# Mutating a nanobody against a KOW domain-containing protein

The target is a KOW domain-containing protein from Chitinophagaceae.

Target sequence: MKYEIGDKIIVLHSKEEGRVIDIINDQMVMIEVRGVRFPAYMDQIDFPYFTMFSQAPKPVPKKVIYR

Starting nanobody, numbered sequentially along the chain: QVQLQESGGGLVQAGGSLTLSCAVSGLTFSTYDMGWFRQAPGKEREFVAAIFSVGDYPYYTDSVKGRFTISRDNAKNTVFLQMNSLKPEDTAVYYCAASRTRDLLRFLRGRGVDYWGQGTQVTVSS

Backbone model:
């Protein structure tokens, strides 16, 4: 299962950011974008990349993460 | 050569029930997301219900949840809308829609629809 409830996502067609609200089935999730909830196919969304001039997301260092 | 033919509309008293059908030909039905939209006089066409090709997952606008049930029969190339507990505000022309774009946000907004039916009138009297 690629996505989990709470995951941040981007809608590929519109580039709008949202998050996963629920898992519908093997190919679909319920997402929320700007307060609107609707189903989406998993192949039409992706994880957002946080970039400033094409910088890859930084890994989270284990030594600095506390519970 | 693609045809979407709605049927089952008519006049019914409030609280009554109707079943709409949409017979589809000229396409590979099982790969299409199917939906129902409606347009009341003087209003814009609005989404009612969809049934997606993956898992036959149904999705409804809030005003019809619990009263309407969408289903599909891929062997008969037909989508159905069972309408129960009908209200005068359900009065509209109901349109069948088919899309294979997989852009569900656009589809639910009545955009990215590949094929529309001609519509069937549903009139709910009080």
């Amino acid at each position: 299962m690629k996505y989990e409830i709470g995951d941040k996502i981007i809608v590929l067609h519109s580039k709008e950011e949202g998050r996963v609200i629920d898992i519908i089935n093997d190919q679909m999730v319920m997402i929320e974008v700007r307060g609107v909830r609707f189903p989406a196919y998993m192949d039409q969304i992706d994880f957002p990349y946080f970039t400033m001039f094409s910088q890859a997301p930084k890994p989270v260092p284990k030594k600095v993460i506390y519970r | 050569q693609v045809q979407l033919q709605e049927s089952g509309g008519g006049l019914v008293q409030a609280g009554g029930s109707l079943t709409l059908s949409c017979a589809v030909s000229g396409l590979t039905f099982s790969t299409y997301d199917m939906g129902w939209f409606r347009q009341a006089p003087g209003k814009e066409r609005e989404f009612v219900a969809a049934i997606f090709s993956v898992g036959d997952y149904p999705y409804y606008t809030d005003s019809v949840k619990g009263r309407f049930t969408i289903s599909r029969d891929n062997a008969k190339n037909t989508v159905f809308l069972q309408m129960n507990s009908l209200k005068p505000e359900d009065t509209a022309v109901y349109y069948c829609a088919a899309s294979r774009t997989r852009d569900l946000l656009r589809f639910l907004r009545g955009r990215g629809v590949d094929y529309w039916g001609q519509g069937t009138q549903v009139t709910v009297s009080s």

Every structure and effect on binding described here is a computational estimate, presumably sensible but never measured.

## Trial 1

Q: The binder's Arg102, in CDR3, forms a salt bridge with target Asp43 and rests against target Tyr41 and Gln44. What does p.Arg102Thr do?

A: Predicted binding is weaker, so the starting design remains the baseline. The variant cannot be placed reliably, but a short, neutral threonine has no way to keep the salt bridge.

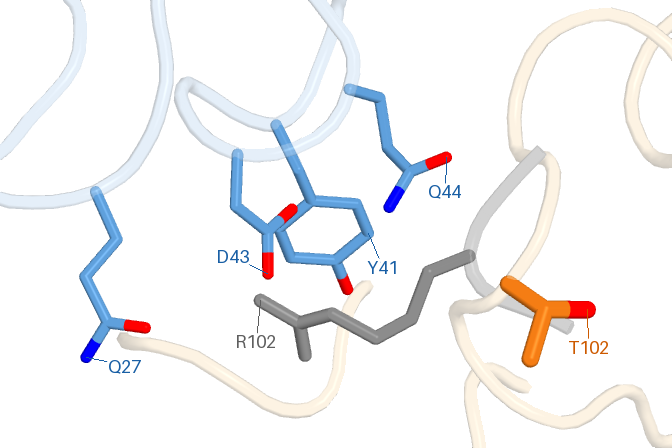
Binder p.Arg102Thr is overlaid on the earlier pose, with the old side chain gray, the new one orange, and target Gln27, Tyr41, Asp43 and Gln44 blue. In every panel, a dashed line is a polar contact in that particular model; only those that persist from model to model count as bonds in the text.

## Trial 2

Q: In CDR1, Asp33 lies against target Tyr41 and hydrogen bonds to it. How does p.Asp33Ala fare?

A: It is predicted to bind far worse and is dropped. No dependable arrangement of the complex emerges. Alanine cannot accept the hydrogen bond, which probably explains the loss.

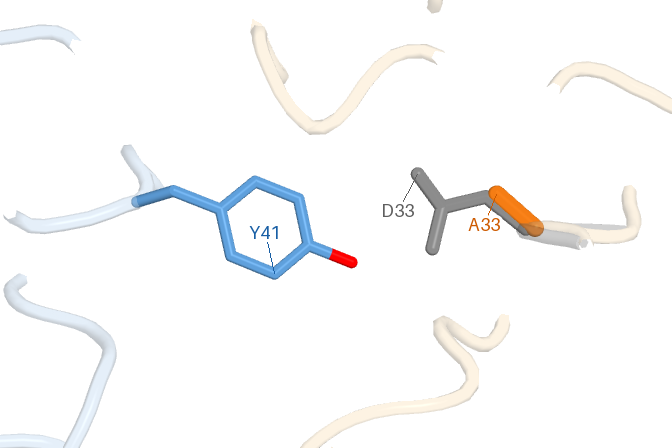
Binder p.Asp33Ala is overlaid on the earlier pose beside target Tyr41.

## Trial 3

Q: Asp103 in CDR3 contacts target His13. What follows from p.Asp103Tyr?

A: The mutation is predicted to be tolerated without gain, so aspartate stays. Tyrosine also meets His13, suggesting that this contact needs no negative charge.

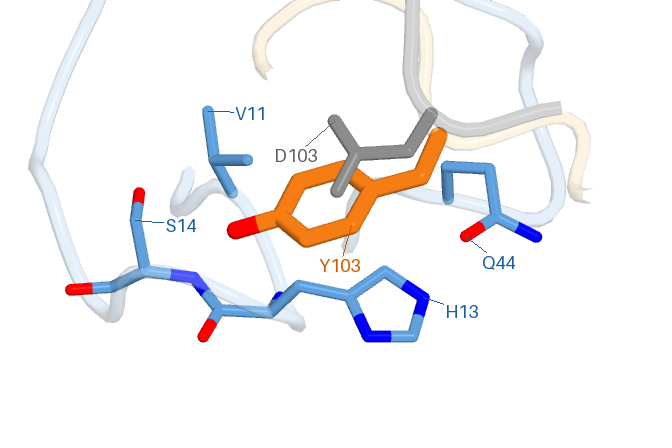
Binder p.Asp103Tyr appears with target Val11, His13, Ser14 and Gln44.

## Trial 4

Q: Gly112 in CDR3 has no consistent contact with the target. What is the effect of p.Gly112Ala?

A: The predicted effect is positive, and Ala112 enters the baseline. Alanine makes no lasting target contact either, so contacts do not explain the gain. Being less flexible than glycine, it may steady the loop.

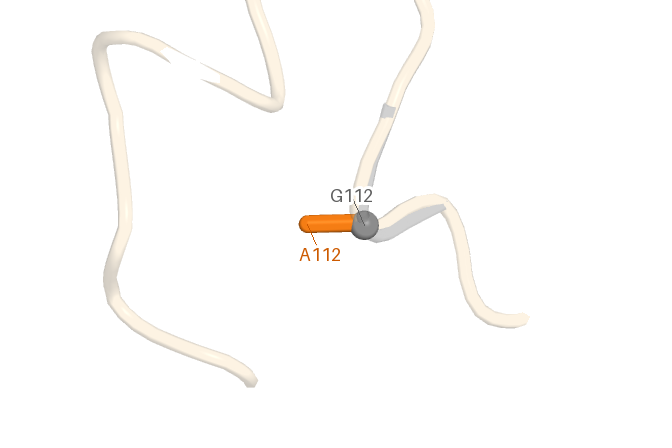
Binder p.Gly112Ala is overlaid in the new pose, with no target residue near enough to draw.

## Trial 5

Q: Binder Arg102 pairs with target Asp43 and touches Tyr41 and Gln44. What happens when p.Arg102Phe puts an aromatic ring there?

A: The variant is predicted to bind worse and is set aside. The binder shifts, and the backbone of Phe102 hydrogen bonds to target Gln44. Binder Tyr57 reaches target Met28, and binder Asp103 and Arg106 gain interactions with target His13, while binder Leu104 leaves target Pro39. These gains apparently cannot offset the missing salt bridge.

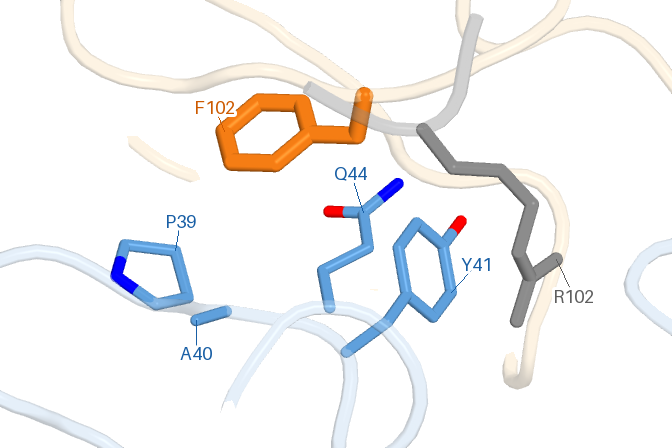
Binder p.Arg102Phe is overlaid in the new pose with target Pro39, Ala40, Tyr41 and Gln44.

## Trial 6

Q: How does p.Arg102Trp, with its larger ring system, compare with the binder's arginine against target Tyr41, Asp43 and Gln44?

A: It is predicted to diminish binding, and arginine stays. The variant's placement is uncertain; bulk presumably cannot stand in for positive charge.

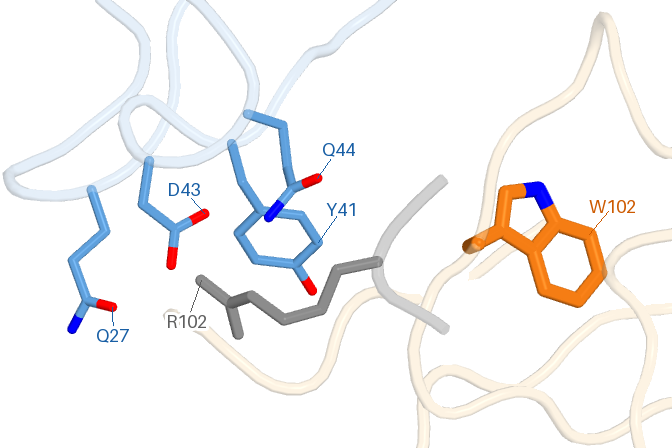
Binder p.Arg102Trp is overlaid on the earlier pose with target Gln27, Tyr41, Asp43 and Gln44.

## Trial 7

Q: Thr101 in CDR3 only grazes target His13. What comes of removing a methyl group with p.Thr101Ser?

A: Predicted binding is about the same, and the baseline stands. Serine has no persistent target contact, so the original touch probably contributes little.

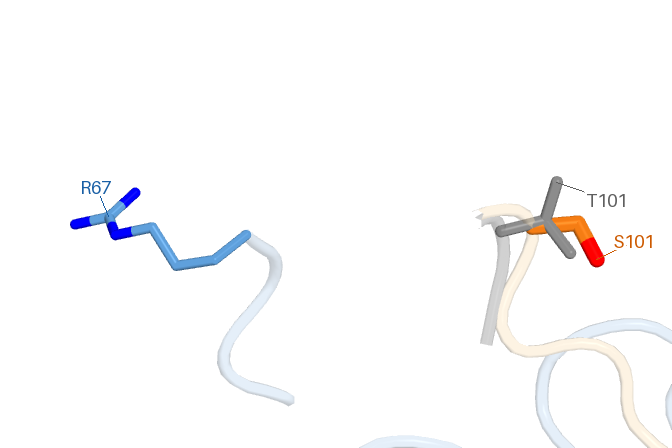
Binder p.Thr101Ser is shown with target Arg67.

## Trial 8

Q: With p.Arg102Leu, a branched hydrocarbon replaces the binder side chain that meets target Tyr41, Asp43 and Gln44. What results?

A: The predicted effect is negative, so leucine is not kept. Its backbone hydrogen bonds to target Gln44, binder Phe52 gains contact with target Tyr41, and binder Asp103 and Arg106 add interactions with target His13. Again, the lost charge pair seems to matter more.

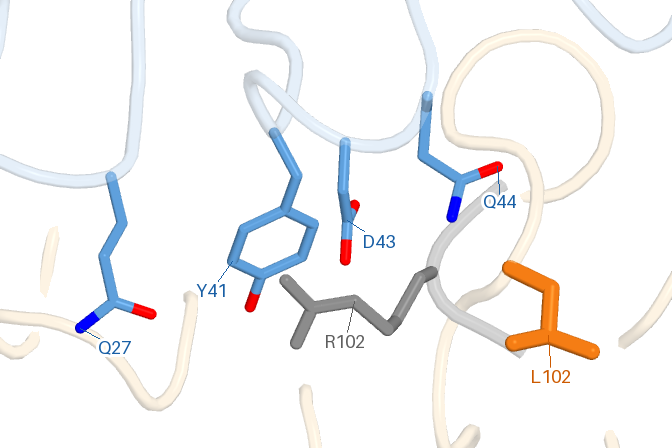
Binder p.Arg102Leu appears with target Gln27, Tyr41, Asp43 and Gln44.

## Trial 9

Q: Phe52 in CDR2 sits against target Met28 and Pro39. How does p.Phe52Met turn out?

A: It is predicted to be severely damaging, and phenylalanine stays. No trustworthy binding geometry is found. Methionine is hydrophobic too, so this patch probably rewards the particular shape of phenylalanine's flat, rigid ring.

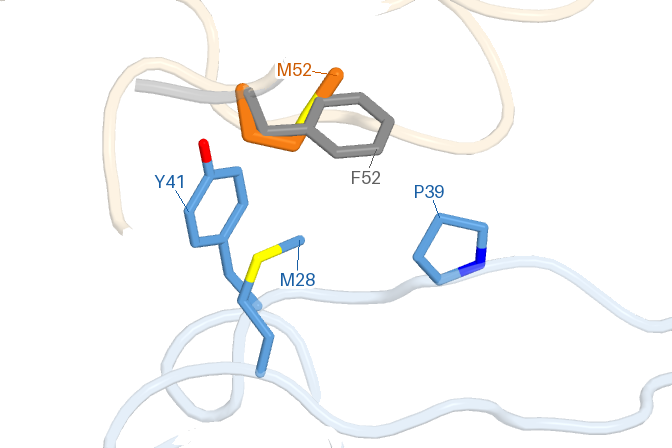
Binder p.Phe52Met is overlaid on the earlier pose with target Met28, Pro39 and Tyr41.

## Trial 10

Q: Binder Asp33 hydrogen bonds to target Tyr41. What does reversing its charge with p.Asp33Arg do?

A: Predicted binding is much weaker, leaving the baseline unchanged. The complex is not modelled with confidence. Like alanine, arginine lacks a side chain that could accept a hydrogen bond from tyrosine, a plausible shared cause.

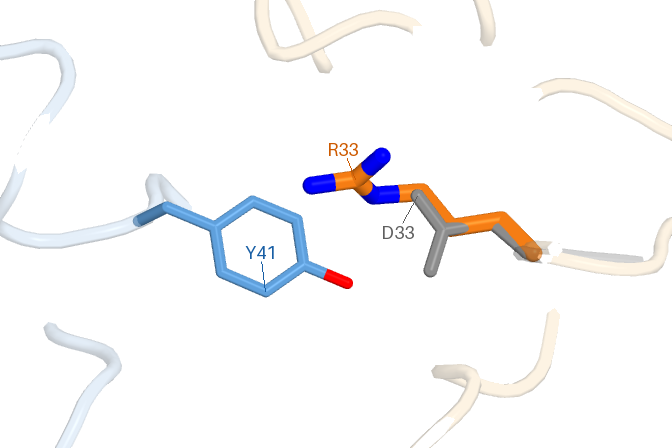
Binder p.Asp33Arg is overlaid on the earlier pose beside target Tyr41.

## Trial 11

Q: Gly55 in CDR2 brushes target Asn25. What happens with p.Gly55Leu?

A: This variant is predicted to bind worse, so glycine remains. Leucine makes fuller contact with Asn25, but a greasy side chain may suit that polar amide poorly, or the loop may need glycine's flexibility.

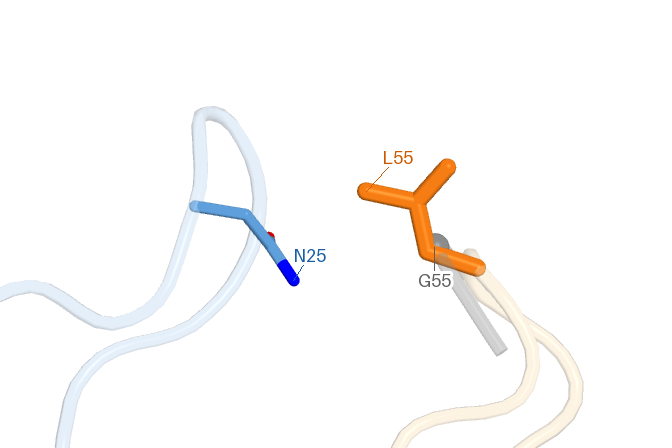
Binder p.Gly55Leu is shown beside target Asn25.

## Trial 12

Q: Leu104 in CDR3 lies along a target strand, at Pro39, Ala40 and Tyr41. How does p.Leu104Phe compare?

A: The predicted effect is neutral, and the baseline holds. The ring keeps target Pro39 and trades Ala40 and Tyr41 for Phe38, apparently an even exchange.

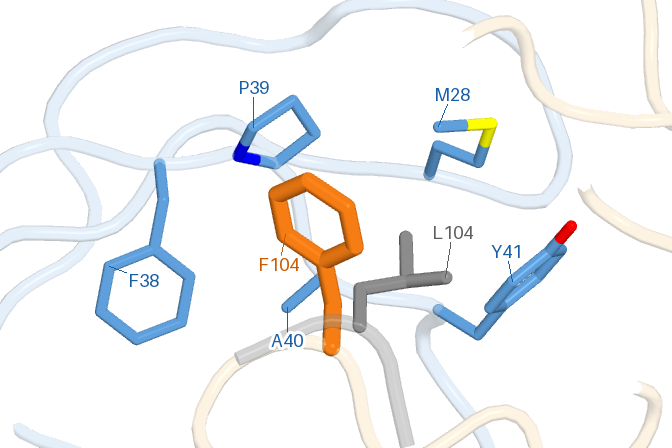
Binder p.Leu104Phe appears with target Met28, Phe38, Pro39, Ala40 and Tyr41.

## Trial 13

Q: What if p.Arg102Ser puts a small polar residue where the binder's arginine meets target Tyr41, Asp43 and Gln44?

A: It is predicted to diminish binding greatly and is discarded. The variant has no reliable placement. Serine probably gives up both the salt bridge and the surface that the long side chain covers.

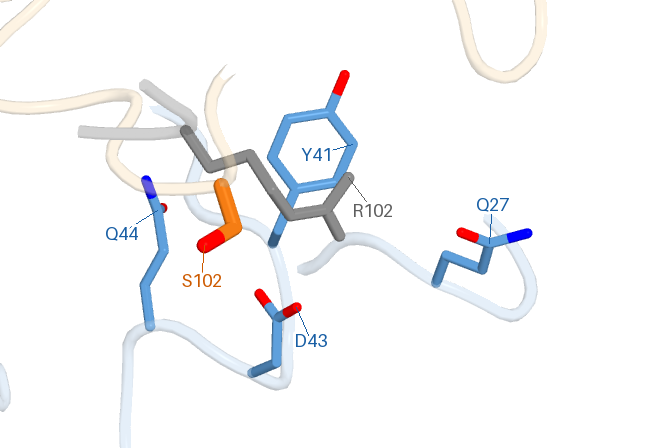
Binder p.Arg102Ser is shown with target Gln27, Tyr41, Asp43 and Gln44.

## Trial 14

Q: Ser53 in CDR2 makes glancing contact with target Tyr41. What is the effect of p.Ser53Arg?

A: It is predicted to boost binding, and Arg53 joins Ala112 in the baseline. Arginine likewise only skims Tyr41, while binder Asp33 loses its close packing with that residue but keeps the hydrogen bond. These contacts leave the improvement unexplained.

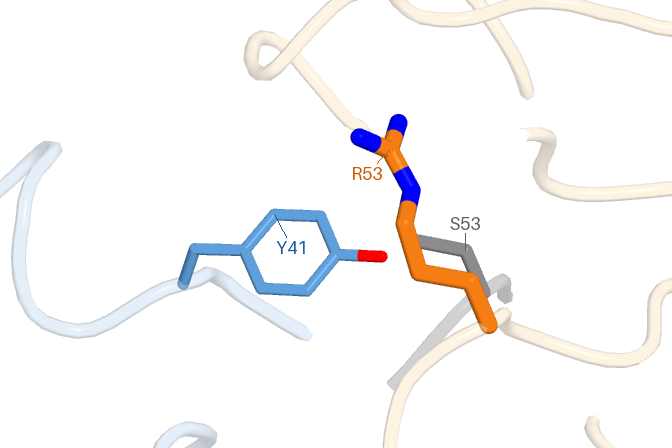
Binder p.Ser53Arg appears beside target Tyr41.

## Trial 15

Q: Binder Leu104 covers target Pro39, Ala40 and Tyr41. How does the smaller, more polar p.Leu104Thr fare?

A: Predicted binding is stronger, and Thr104 is carried forward. It stays against Tyr41 and hydrogen bonds to the backbone of Pro39. That proline also gains contact with binder Tyr57 and loses binder Leu108. An exposed strand backbone offers polar partners that leucine's side chain cannot use, so the new bond is a likely contributor.

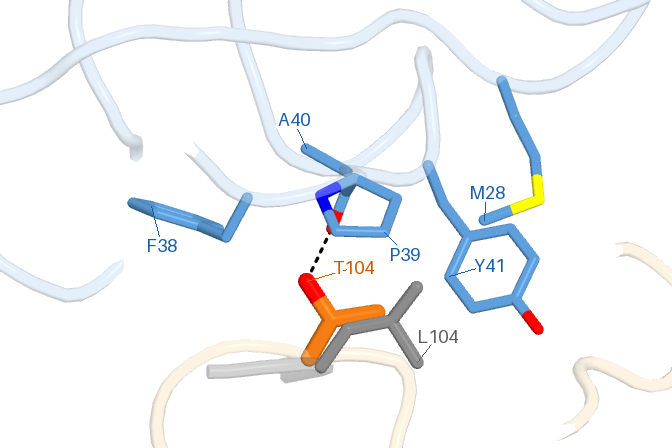
Binder p.Leu104Thr is shown with target Met28, Phe38, Pro39, Ala40 and Tyr41.

## Trial 16

Q: Binder Phe52 rests on target Met28 and Pro39. What does adding a hydroxyl through p.Phe52Tyr do?

A: The predicted effect is strongly negative, so the baseline keeps phenylalanine. Tyrosine retains Pro39 but loses Met28. Elsewhere, binder Tyr59 settles against target Arg37, and binder Arg109 forms a salt bridge with target Glu16. The hydroxyl may spoil a close nonpolar fit, consistent with the sensitivity to shape that methionine suggests.

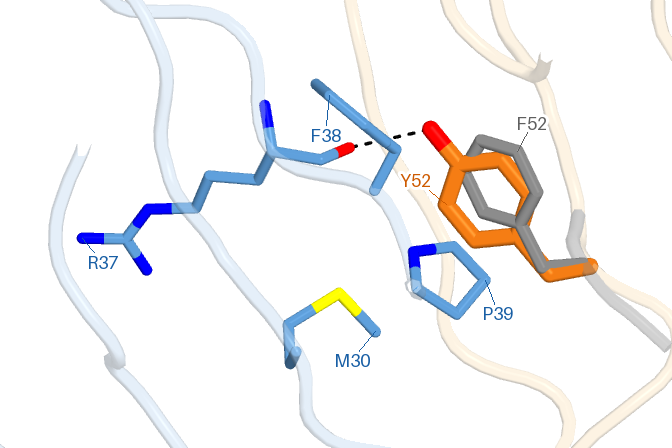
Binder p.Phe52Tyr is overlaid in the new pose with target Met30, Arg37, Phe38 and Pro39.

## What the target wants from a binder

The best design combines p.Ser53Arg, p.Leu104Thr and p.Gly112Ala. Its interface is confidently modelled, and it is predicted to bind far better than the starting nanobody.

Final sequence: QVQLQESGGGLVQAGGSLTLSCAVSGLTFSTYDMGWFRQAPGKEREFVAAIFRVGDYPYYTDSVKGRFTISRDNAKNTVFLQMNSLKPEDTAVYYCAASRTRDTLRFLRGRAVDYWGQGTQVTVSS

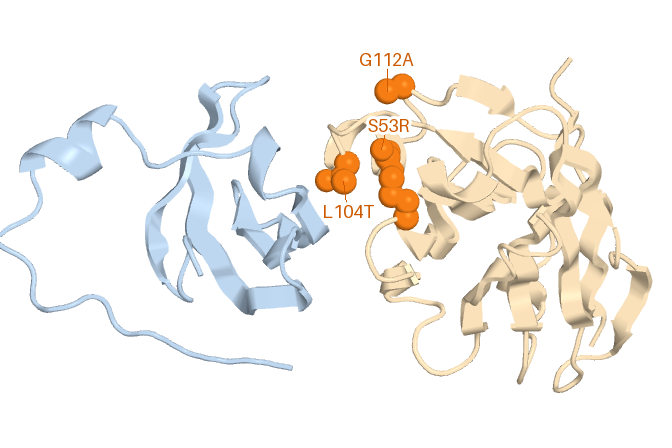
The whole final complex shows the target in pale blue, the binder in pale orange and the mutated side chains as orange spheres.

The predictions favor a binder that covers the target from Arg37 to Gln44, along with nearby Met28. On the binder, they favor aspartate at 33 to hydrogen bond with target Tyr41, phenylalanine at 52 against target Met28 and Pro39, and arginine at 102 to pair with target Asp43. Binder Val54, Tyr57, Tyr59 and Leu105 also line the interface, but their preferences are untested.

At binder position 104, the predictions prefer threonine, which hydrogen bonds to the target's backbone. They also favor Arg53 and Ala112, for reasons the contacts do not reveal, and tolerate serine at 101 and tyrosine at 103.

They disfavor uncharged replacements at binder position 102, alanine or arginine at 33, leucine at 55, and even the seemingly mild methionine or tyrosine at 52. Where replacing Arg102 or Phe52 brings new contacts elsewhere, predicted binding still falls.